# Designing a minibinder for a bacterial Fe/B12 periplasmic-binding domain-containing protein

Target sequence: MSLSASLPRRIVCLTEETTEILYLLGEEDRIVGISGFTVRPPRARREKPKVSAFTSAKIERIVALKPDMGLGFSDLQADIAADLIRQGMTVLVFNQRSVDEILSLIRILGGLVGAQVRAESLVSDYSSRIAQCREISSQQLRRPRVYFEEWDDPPISAIDGCPN

Starting binder, 91 residues: SKFAELLAAARTSSIRSVFALIRRLVKKGEITPQEVALVLGAMIKQSDIESASEIVNFIYSLLSDDEVDKRYNKELRKVADKGMEPYIDDD

The predicted pose of the binder on its target:
């Protein structure tokens, strides 16, 4: 009997954020494939096969990796998701659009892989950093806030630094 | 022309400044889908993976922006997918 039959063991991450979060949770051994545009963490590019572009993917290569779950993002990957579903794969498609919604993604992935304690620790750390950044920005309210209008989907690494 | 200005900016300005200019031109309809795709494709081709990924994320932000006319979507999807082909593993 598989000890983790209810938890995914072979995950294809079609987004940088899902790849990065699984590495931060220490669950990277579950990752069997990543997107070609993933740069974080740098070791992911060295350790994992790159199997997709942005809205297209090498479906036959993904199937050959024998994944039990695919992780995608938005309607932009709907065609990839449909192809993987037709191959019998469980697919989760996320729609996070803000920094706060990325914190929710961390919690969801933590539950998915049984790393909920580590996920809450990450969320707590990032929540504190976000609060500190907002305090600094509120002390500088006289400056325009034009930078936030340019970015609707910040990468997870943007949480590590204060937005300008 | 606005295309010529954008092409020059893509060679000399910060990537964030170029993104802001592209978004403004696209929202105002002052540049065609083909012209945007050409500039973004050239930027990706001249980039390392880190910059290429940043450009693809910007393209995604345009595709998700309700204020961007959907006539841009076909060319933007094409340039992002084609731009990533060198970074996908061969068998």
């Amino acid at each position: 009997m598989s000890l983790s039959a209810s938890l995914p063991r072979r995950i294809v991450c079609l987004t940088e954020e899902t790849t990065e979060i699984l590495y931060l949770l220490g669950e990277e051994d579950r990752i069997v494939g990543i997107s070609g545009f993933t740069v974080r963490p740098p070791r992911a590019r060295r350790e994992k096969p790159k199997v997709s572009a942005f809205t297209s993917a090498k479906i036959e290569r993904i199937v050959a990796l024998k994944p039990d779950m695919g992780l995608g993002f938005s309607d932009l990957q709907a065609d990839i998701a449909a192809d993987l579903i037709r191959q019998g794969m469980t697919v989760l498609v996320f729609n996070q659009r803000s920094v706060d919604e990325i914190l929710s993604l961390i919690r969801i992935l933590g539950g998915l892989v049984g790393a909920q304690v580590r996920a809450e620790s990450l969320v707590s750390d990032y929540s504190s950093r976000i609060a500190q950044c907002r305090e600094i920005s509120s002390q500088q309210l006289r400056r325009p806030r034009v930078y936030f209008e340019e970015w609707d989907d910040p990468p997870i690494s943007a949480i590590d630094g204060c937005p300008n | 022309s606005k295309f010529a200005e954008l092409l020059a900016a893509a060679r000399t300005s910060s990537i964030r400044s170029v993104f802001a200019l592209i978004r403004r031109l696209v929202k105002k309809g002052e540049i065609t889908p083909q012209e945007v795709a050409l500039v973004l494709g050239a930027m990706i081709k001249q980039s390392d993976i880190e910059s290429a990924s940043e450009i693809v994320n910007f393209i995604y932000s345009l595709l998700s922006d309700d204020e961007v006319d959907k006539r841009y979507n076909k060319e933007l999807r094409k340039v992002a997918d084609k731009g990533m082909e060198p970074y996908i593993d061969d068998d």

The site lies mostly on the target's loops. It offers nonpolar side chains (Phe37, Val39, Phe54, Leu76, and Phe73 on a strand), basic ones (Lys50, Lys58, Arg61) and acidic ones (Glu17, Asp75, Asp79). The binder meets it with helices 4 and 5 and a C-terminal tail.

All structures are computed, and each effect comes from comparing modelled interfaces rather than from measurement. Every step mutates the working design, the best binder so far.

## The tail and the helices before it

Problem: What do Tyr60→Arg (helix 4), Met84→Tyr (helix 5), and Asp90→Gln and Asp91→Asn (tail) do together?

Solution: The predicted effect is negative, so the starting binder stays. Arg60 gains a salt bridge to the target's Glu17 but loses its Leu76, while Tyr84 adds packing on target Gly36 and Phe54. In the tail, Asn91 gives up the salt bridge to target Arg61, and Asp89 picks one up but loses its backbone pairing with target Lys50. This rearrangement may be the cost, though no mutation is isolated.

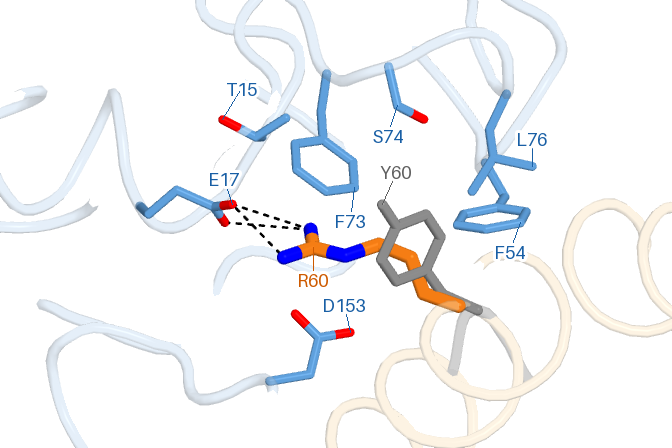
Tyr60→Arg, with the old side chain gray, the new one orange, and target residues including Glu17, Phe54, Phe73 and Leu76 blue. The close-ups each come from a single predicted structure, whose polar contacts are dashed; a bond that most other predictions lack is treated as absent in the text.

Problem: How does the binder fare with Ala20→Asn (helix 2), Arg77→Met (helix 5), Ile88→Glu and Asp89→Asn (tail)?

Solution: Predicted binding is much weaker, and the set is dropped. No reliable bound arrangement emerges, so only the old contacts offer clues. The binder's Ile88 lies against target residues 51–53 and Lys58, a nonpolar role that suits glutamate poorly. Neutral replacements also cannot keep the salt bridges from Arg77 and Asp89 to the target's Asp79 and Lys50.

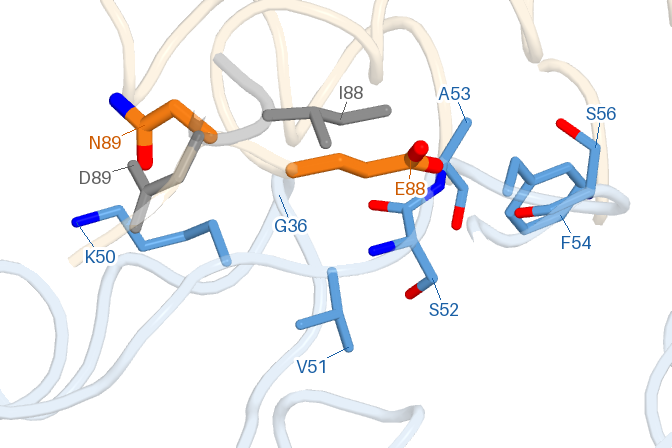
Ile88→Glu and Asp89→Asn, overlaid on the earlier design's pose, beside target Lys50, Val51, Ser52 and Ala53.

Problem: What follows from Ile49→Leu and Tyr60→Asn in helix 4, with Ile88→Asn and Asp89→Asn?

Solution: These are predicted to diminish binding sharply and are not kept. The model cannot place the binder with confidence. Asparagine is small and polar beside Tyr60, which covers the target's Phe54, Phe73 and Leu76, and the tail again loses a hydrophobe and a charge. Even Ile49→Leu, against target Val39 and Arg45, could contribute.

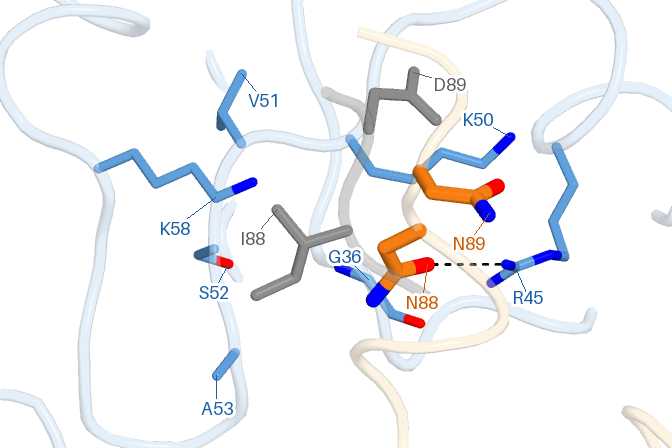
Ile88→Asn and Asp89→Asn near target Lys50, Val51, Ala53 and Lys58.

## The helical body

Problem: What is the effect of Ala20→Val and Arg23→Gln (helix 2), Glu50→Leu (helix 4) and Arg77→Lys?

Solution: The predicted effect is strongly negative, leaving the working design unchanged. The variant has no dependable docking position, and the old contacts do not explain why. Binder positions 20 and 23 have no steady partner, leucine could plausibly replace Glu50 against target Val39, and lysine retains the charge facing target Asp79.

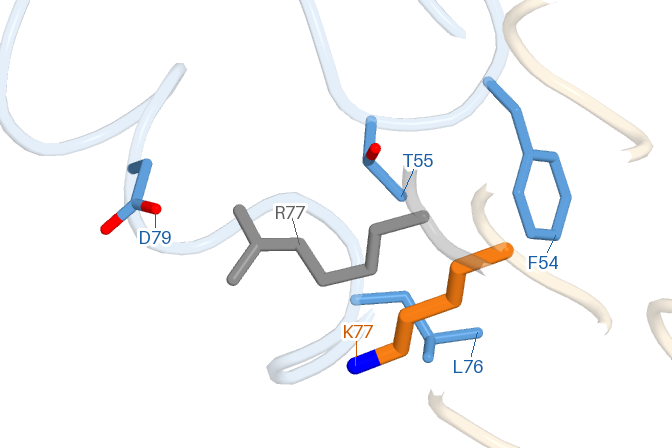
Arg77→Lys beside target Thr55 and Asp79.

Problem: What does Val56→Met do in helix 4?

Solution: Predicted binding is about the same, so valine stays. Both side chains rest on the target's Phe54, suggesting that either hydrophobe serves and extra length adds little.

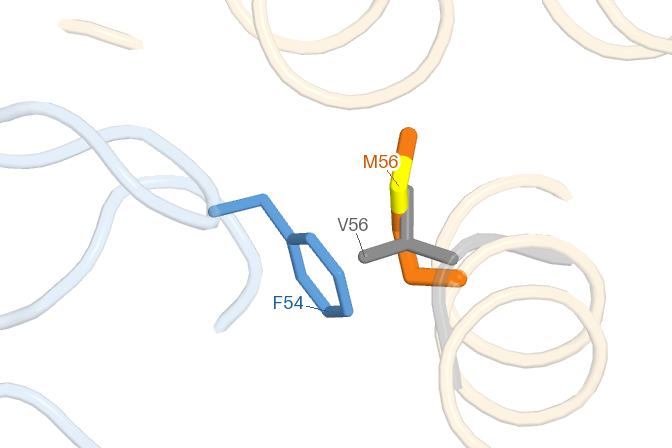
Val56→Met next to target Phe54.

Problem: And Ala80→Ile in helix 5?

Solution: This mutation is predicted to diminish binding greatly and is discarded. Ala80 sits against the same target Phe54, but with isoleucine no convincing complex forms. A bulky, branched side chain probably lacks room where a methyl group fits.

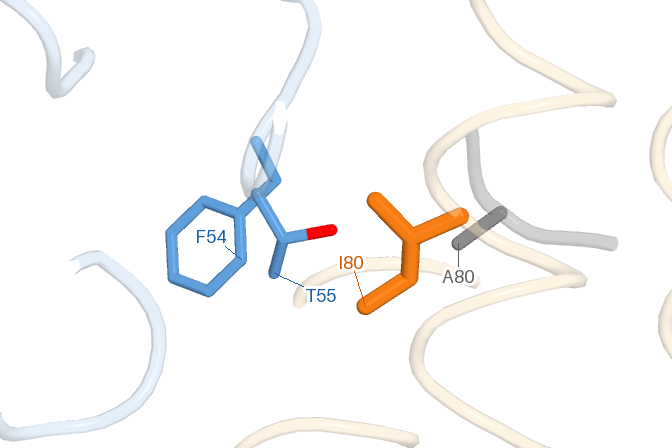
Ala80→Ile with target Phe54 and Thr55.

## Helix 5 and the tail

Problem: What happens with Asp90→Glu in the tail?

Solution: The predicted effect is positive, and Glu90 joins the working design. Both acids only graze the target's Arg61. The longer one may sit more favorably near that positive charge, but the contacts show no clear cause.

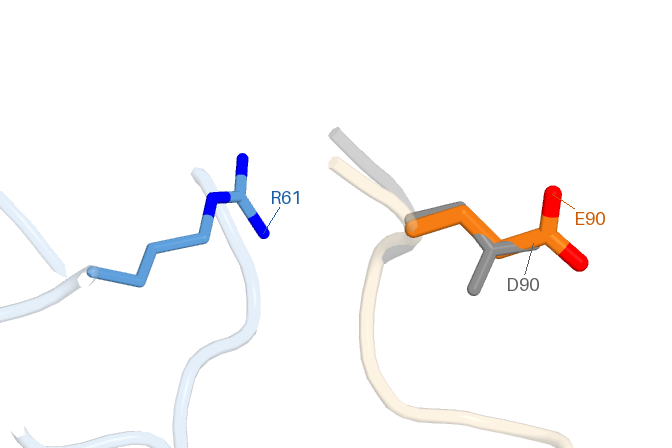
Asp90→Glu near target Arg61.

Problem: How does Met84→Phe in helix 5 fare?

Solution: Predicted binding is far weaker, so methionine remains. Met84 nestles against the target's Phe37 and Ala53, whereas the variant cannot be docked reliably. A flexible chain may fit better than a rigid ring. However, the Tyr84 variant in the first step still docks, so simple lack of space is an incomplete explanation.

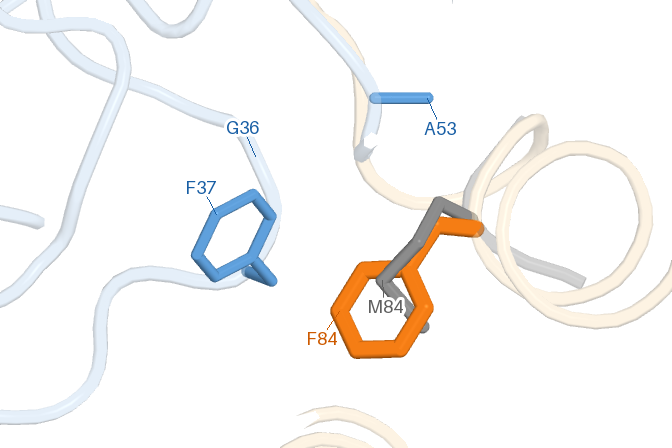
Met84→Phe beside target Gly36, Phe37 and Ala53.

Problem: What comes of combining Arg77→Tyr, Ala80→Met, Ile88→Val and Asp89→Glu?

Solution: The predicted effect is heavily negative, and none is adopted. The binder's placement becomes uncertain. Enlarging Ala80 against target Phe54 is a suspect, given the isoleucine result. Shortening Ile88 and lengthening Asp89 could also disturb the tail's fit along target residues 49–53.

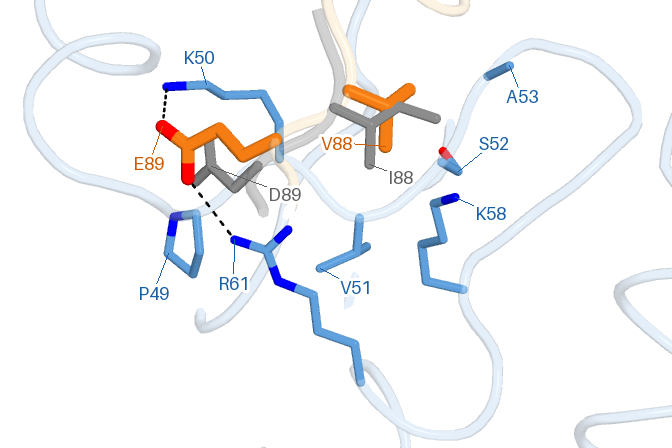
Ile88→Val and Asp89→Glu along target Pro49 to Ala53, with Lys58 and Arg61.

## Facing the target's acidic residues

Problem: What do Ala20→Asn, Glu54→Leu (helix 4), Tyr60→Arg and Asp69→Arg (helix 5) do together?

Solution: They are predicted to boost binding, and all four enter the working design. The binder's Asp69 sits near the like-charged target Asp75; Arg69 turns that repulsion into a salt bridge and also packs on target Leu76. Arg60 gives up tyrosine's hydrogen bonds and some packing, but pairs with target Glu17 while still lying on the target's Phe54 and Phe73. The binder's Asn20 and Leu54 have no steady partners.

Better charge matching is the likely reason, though no single mutation can be credited. Arg60 also appears in the first step, where the predicted effect is negative.

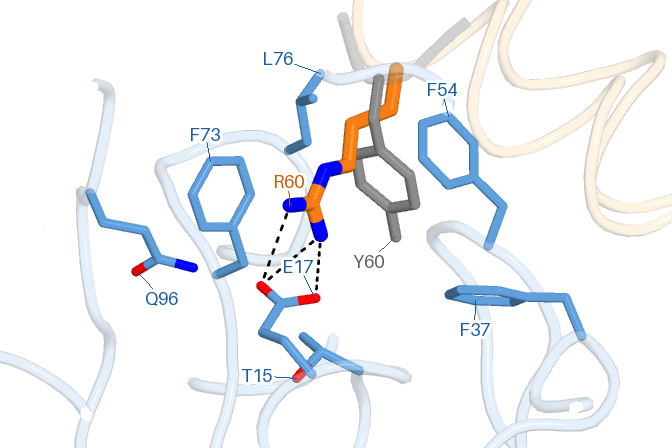
Tyr60→Arg among target Glu17, Phe37, Phe54, Phe73 and Leu76.

Problem: What does Arg77→Ala do on its own?

Solution: The predicted effect is neutral, and arginine is retained. Alanine loses the hydrogen bond to target Thr55 and the salt bridge to target Asp79, resting on target Phe54 instead. Those polar contacts appear dispensable here, perhaps because water competes for them.

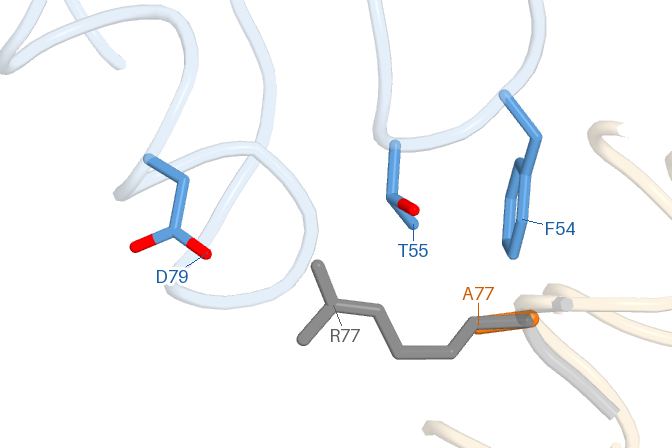
Arg77→Ala with target Phe54, Thr55 and Asp79.

## Polar contacts across the helices and tail

Problem: How do Arg60→Asn and Ser64→Gly (helix 4) fare with Asp89→Glu and Glu90→Asp?

Solution: Predicted binding is much weaker, and the working design stands. Asn60 still touches the target's Phe54 and Phe73 but loses the salt bridge to its Glu17. Glu89 pairs with target Arg61, abandoning aspartate's hydrogen bonds and salt bridge with target Lys50. Asp90 undoes an earlier predicted gain, and glycine may loosen the helix. Any of these could contribute.

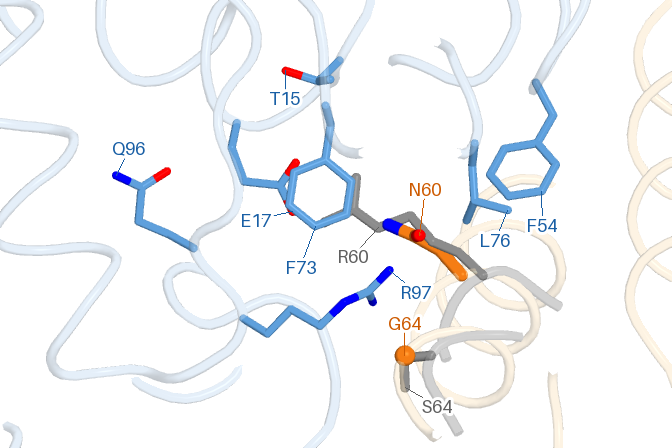
Arg60→Asn and Ser64→Gly near target Glu17, Phe54, Phe73 and Arg97.

Problem: What about Arg77→Glu, Asp81→Ser and Tyr87→Asp in helix 5, plus Asp89→Ser?

Solution: The set is predicted to diminish binding severely and is set aside. No trustworthy complex results. The binder's Asp81 hydrogen-bonds to the backbone of target residues 54–56 and to Thr55's side chain, a network serine is probably too short to reproduce. Ser89 lacks the charge for target Lys50, and Glu77 would face the like-charged target Asp79.

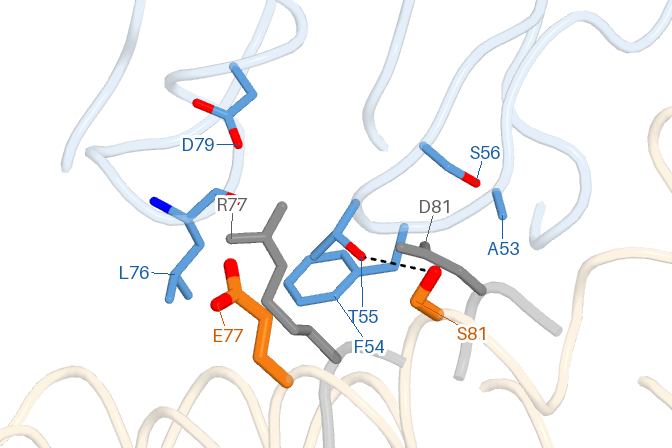
Asp81→Ser and Arg77→Glu beside target Phe54, Thr55, Ser56 and Asp79.

## Helix 2 and helix 4

Problem: What does Asn20→Tyr do in helix 2?

Solution: Predicted binding is essentially unchanged, so asparagine stays. Neither residue holds a steady contact with the target. The binder's Ser61 picks up packing on target Asp153, without evident benefit.

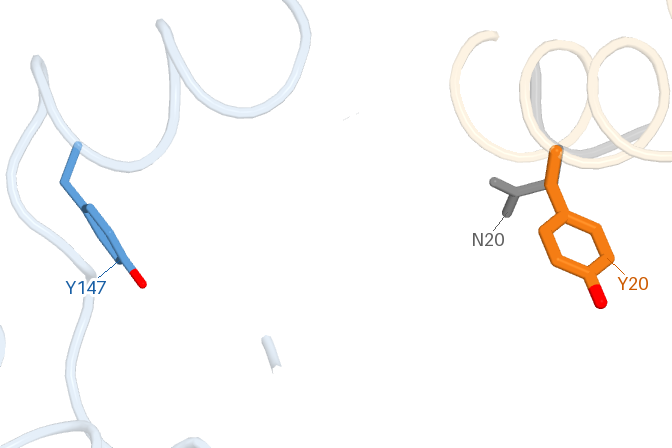
Asn20→Tyr with target Tyr147.

Problem: How does Ile59→Phe in helix 4 fare?

Solution: The predicted effect is strongly negative, and isoleucine is kept. Ile59 packs on the target's Phe54, but the variant docks differently, with Phe59 on target Thr90 and Leu92. The larger ring may not fit the original arrangement.

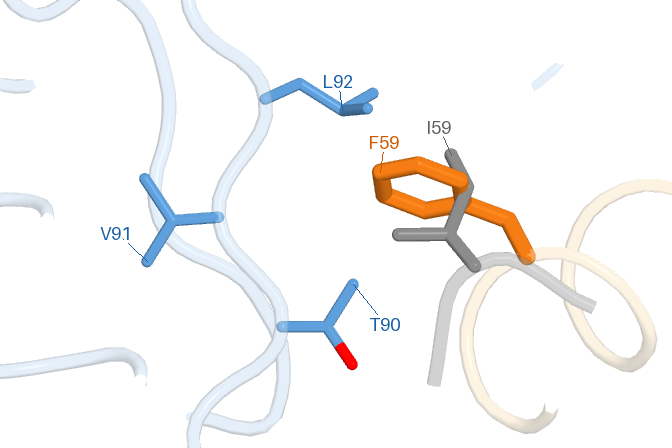
Ile59→Phe, with the two binders superimposed, beside target Thr90, Val91 and Leu92.

Problem: What is the effect of Ser61→Arg in helix 4?

Solution: Predicted binding barely moves, and serine remains. Both side chains lean on the target's Asp152, and arginine forms no salt bridge with it. A nearby opposite charge does not guarantee an ion pair.

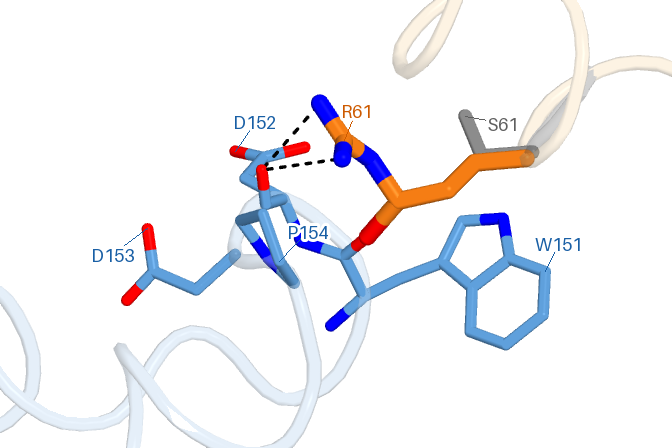
Ser61→Arg near target Trp151, Asp152, Asp153 and Pro154.

## What this target wants from a binder

The best design carries Ala20→Asn, Glu54→Leu, Tyr60→Arg, Asp69→Arg and Asp90→Glu. Its interface is modelled with confidence, and its predicted binding is far stronger than the starting binder's.

Final sequence: SKFAELLAAARTSSIRSVFNLIRRLVKKGEITPQEVALVLGAMIKQSDIESASLIVNFIRSLLSDDEVRKRYNKELRKVADKGMEPYIDED

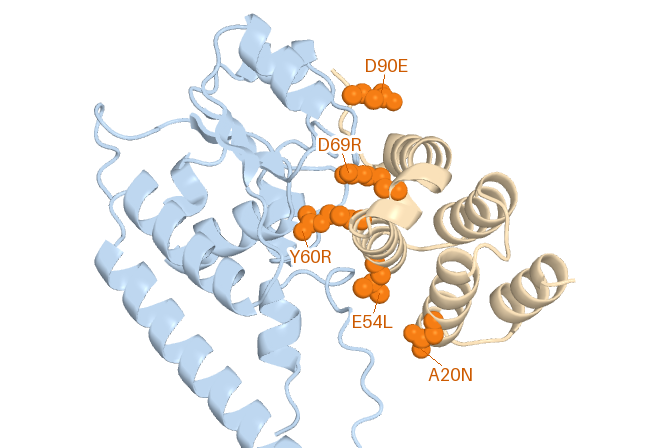
The final complex, with the target pale blue, the binder pale orange, and side chains that differ from the start as orange spheres.

The predictions favor a close-fitting nonpolar surface around the target's Phe54 and Phe37: valine or methionine at binder position 56, isoleucine at 59, leucine at 63, small alanine at 80 and flexible methionine at 84.

Around that core, they favor matched charges. Binder arginines at 60 and 69 meet target Glu17 and Asp75, and glutamate is preferred to aspartate at 90, near target Arg61. Asp81, Ile88 and Asp89 appear to anchor the binder along target residues 49–56, although they are never mutated alone. Binder positions 20, 61 and 77 tolerate the single substitutions tried.

The predictions argue against isoleucine at 80 and phenylalanine at 59 or 84. They also suggest avoiding an acid facing target Asp75, and changes that pull the binder's tail off the backbone of target Lys50.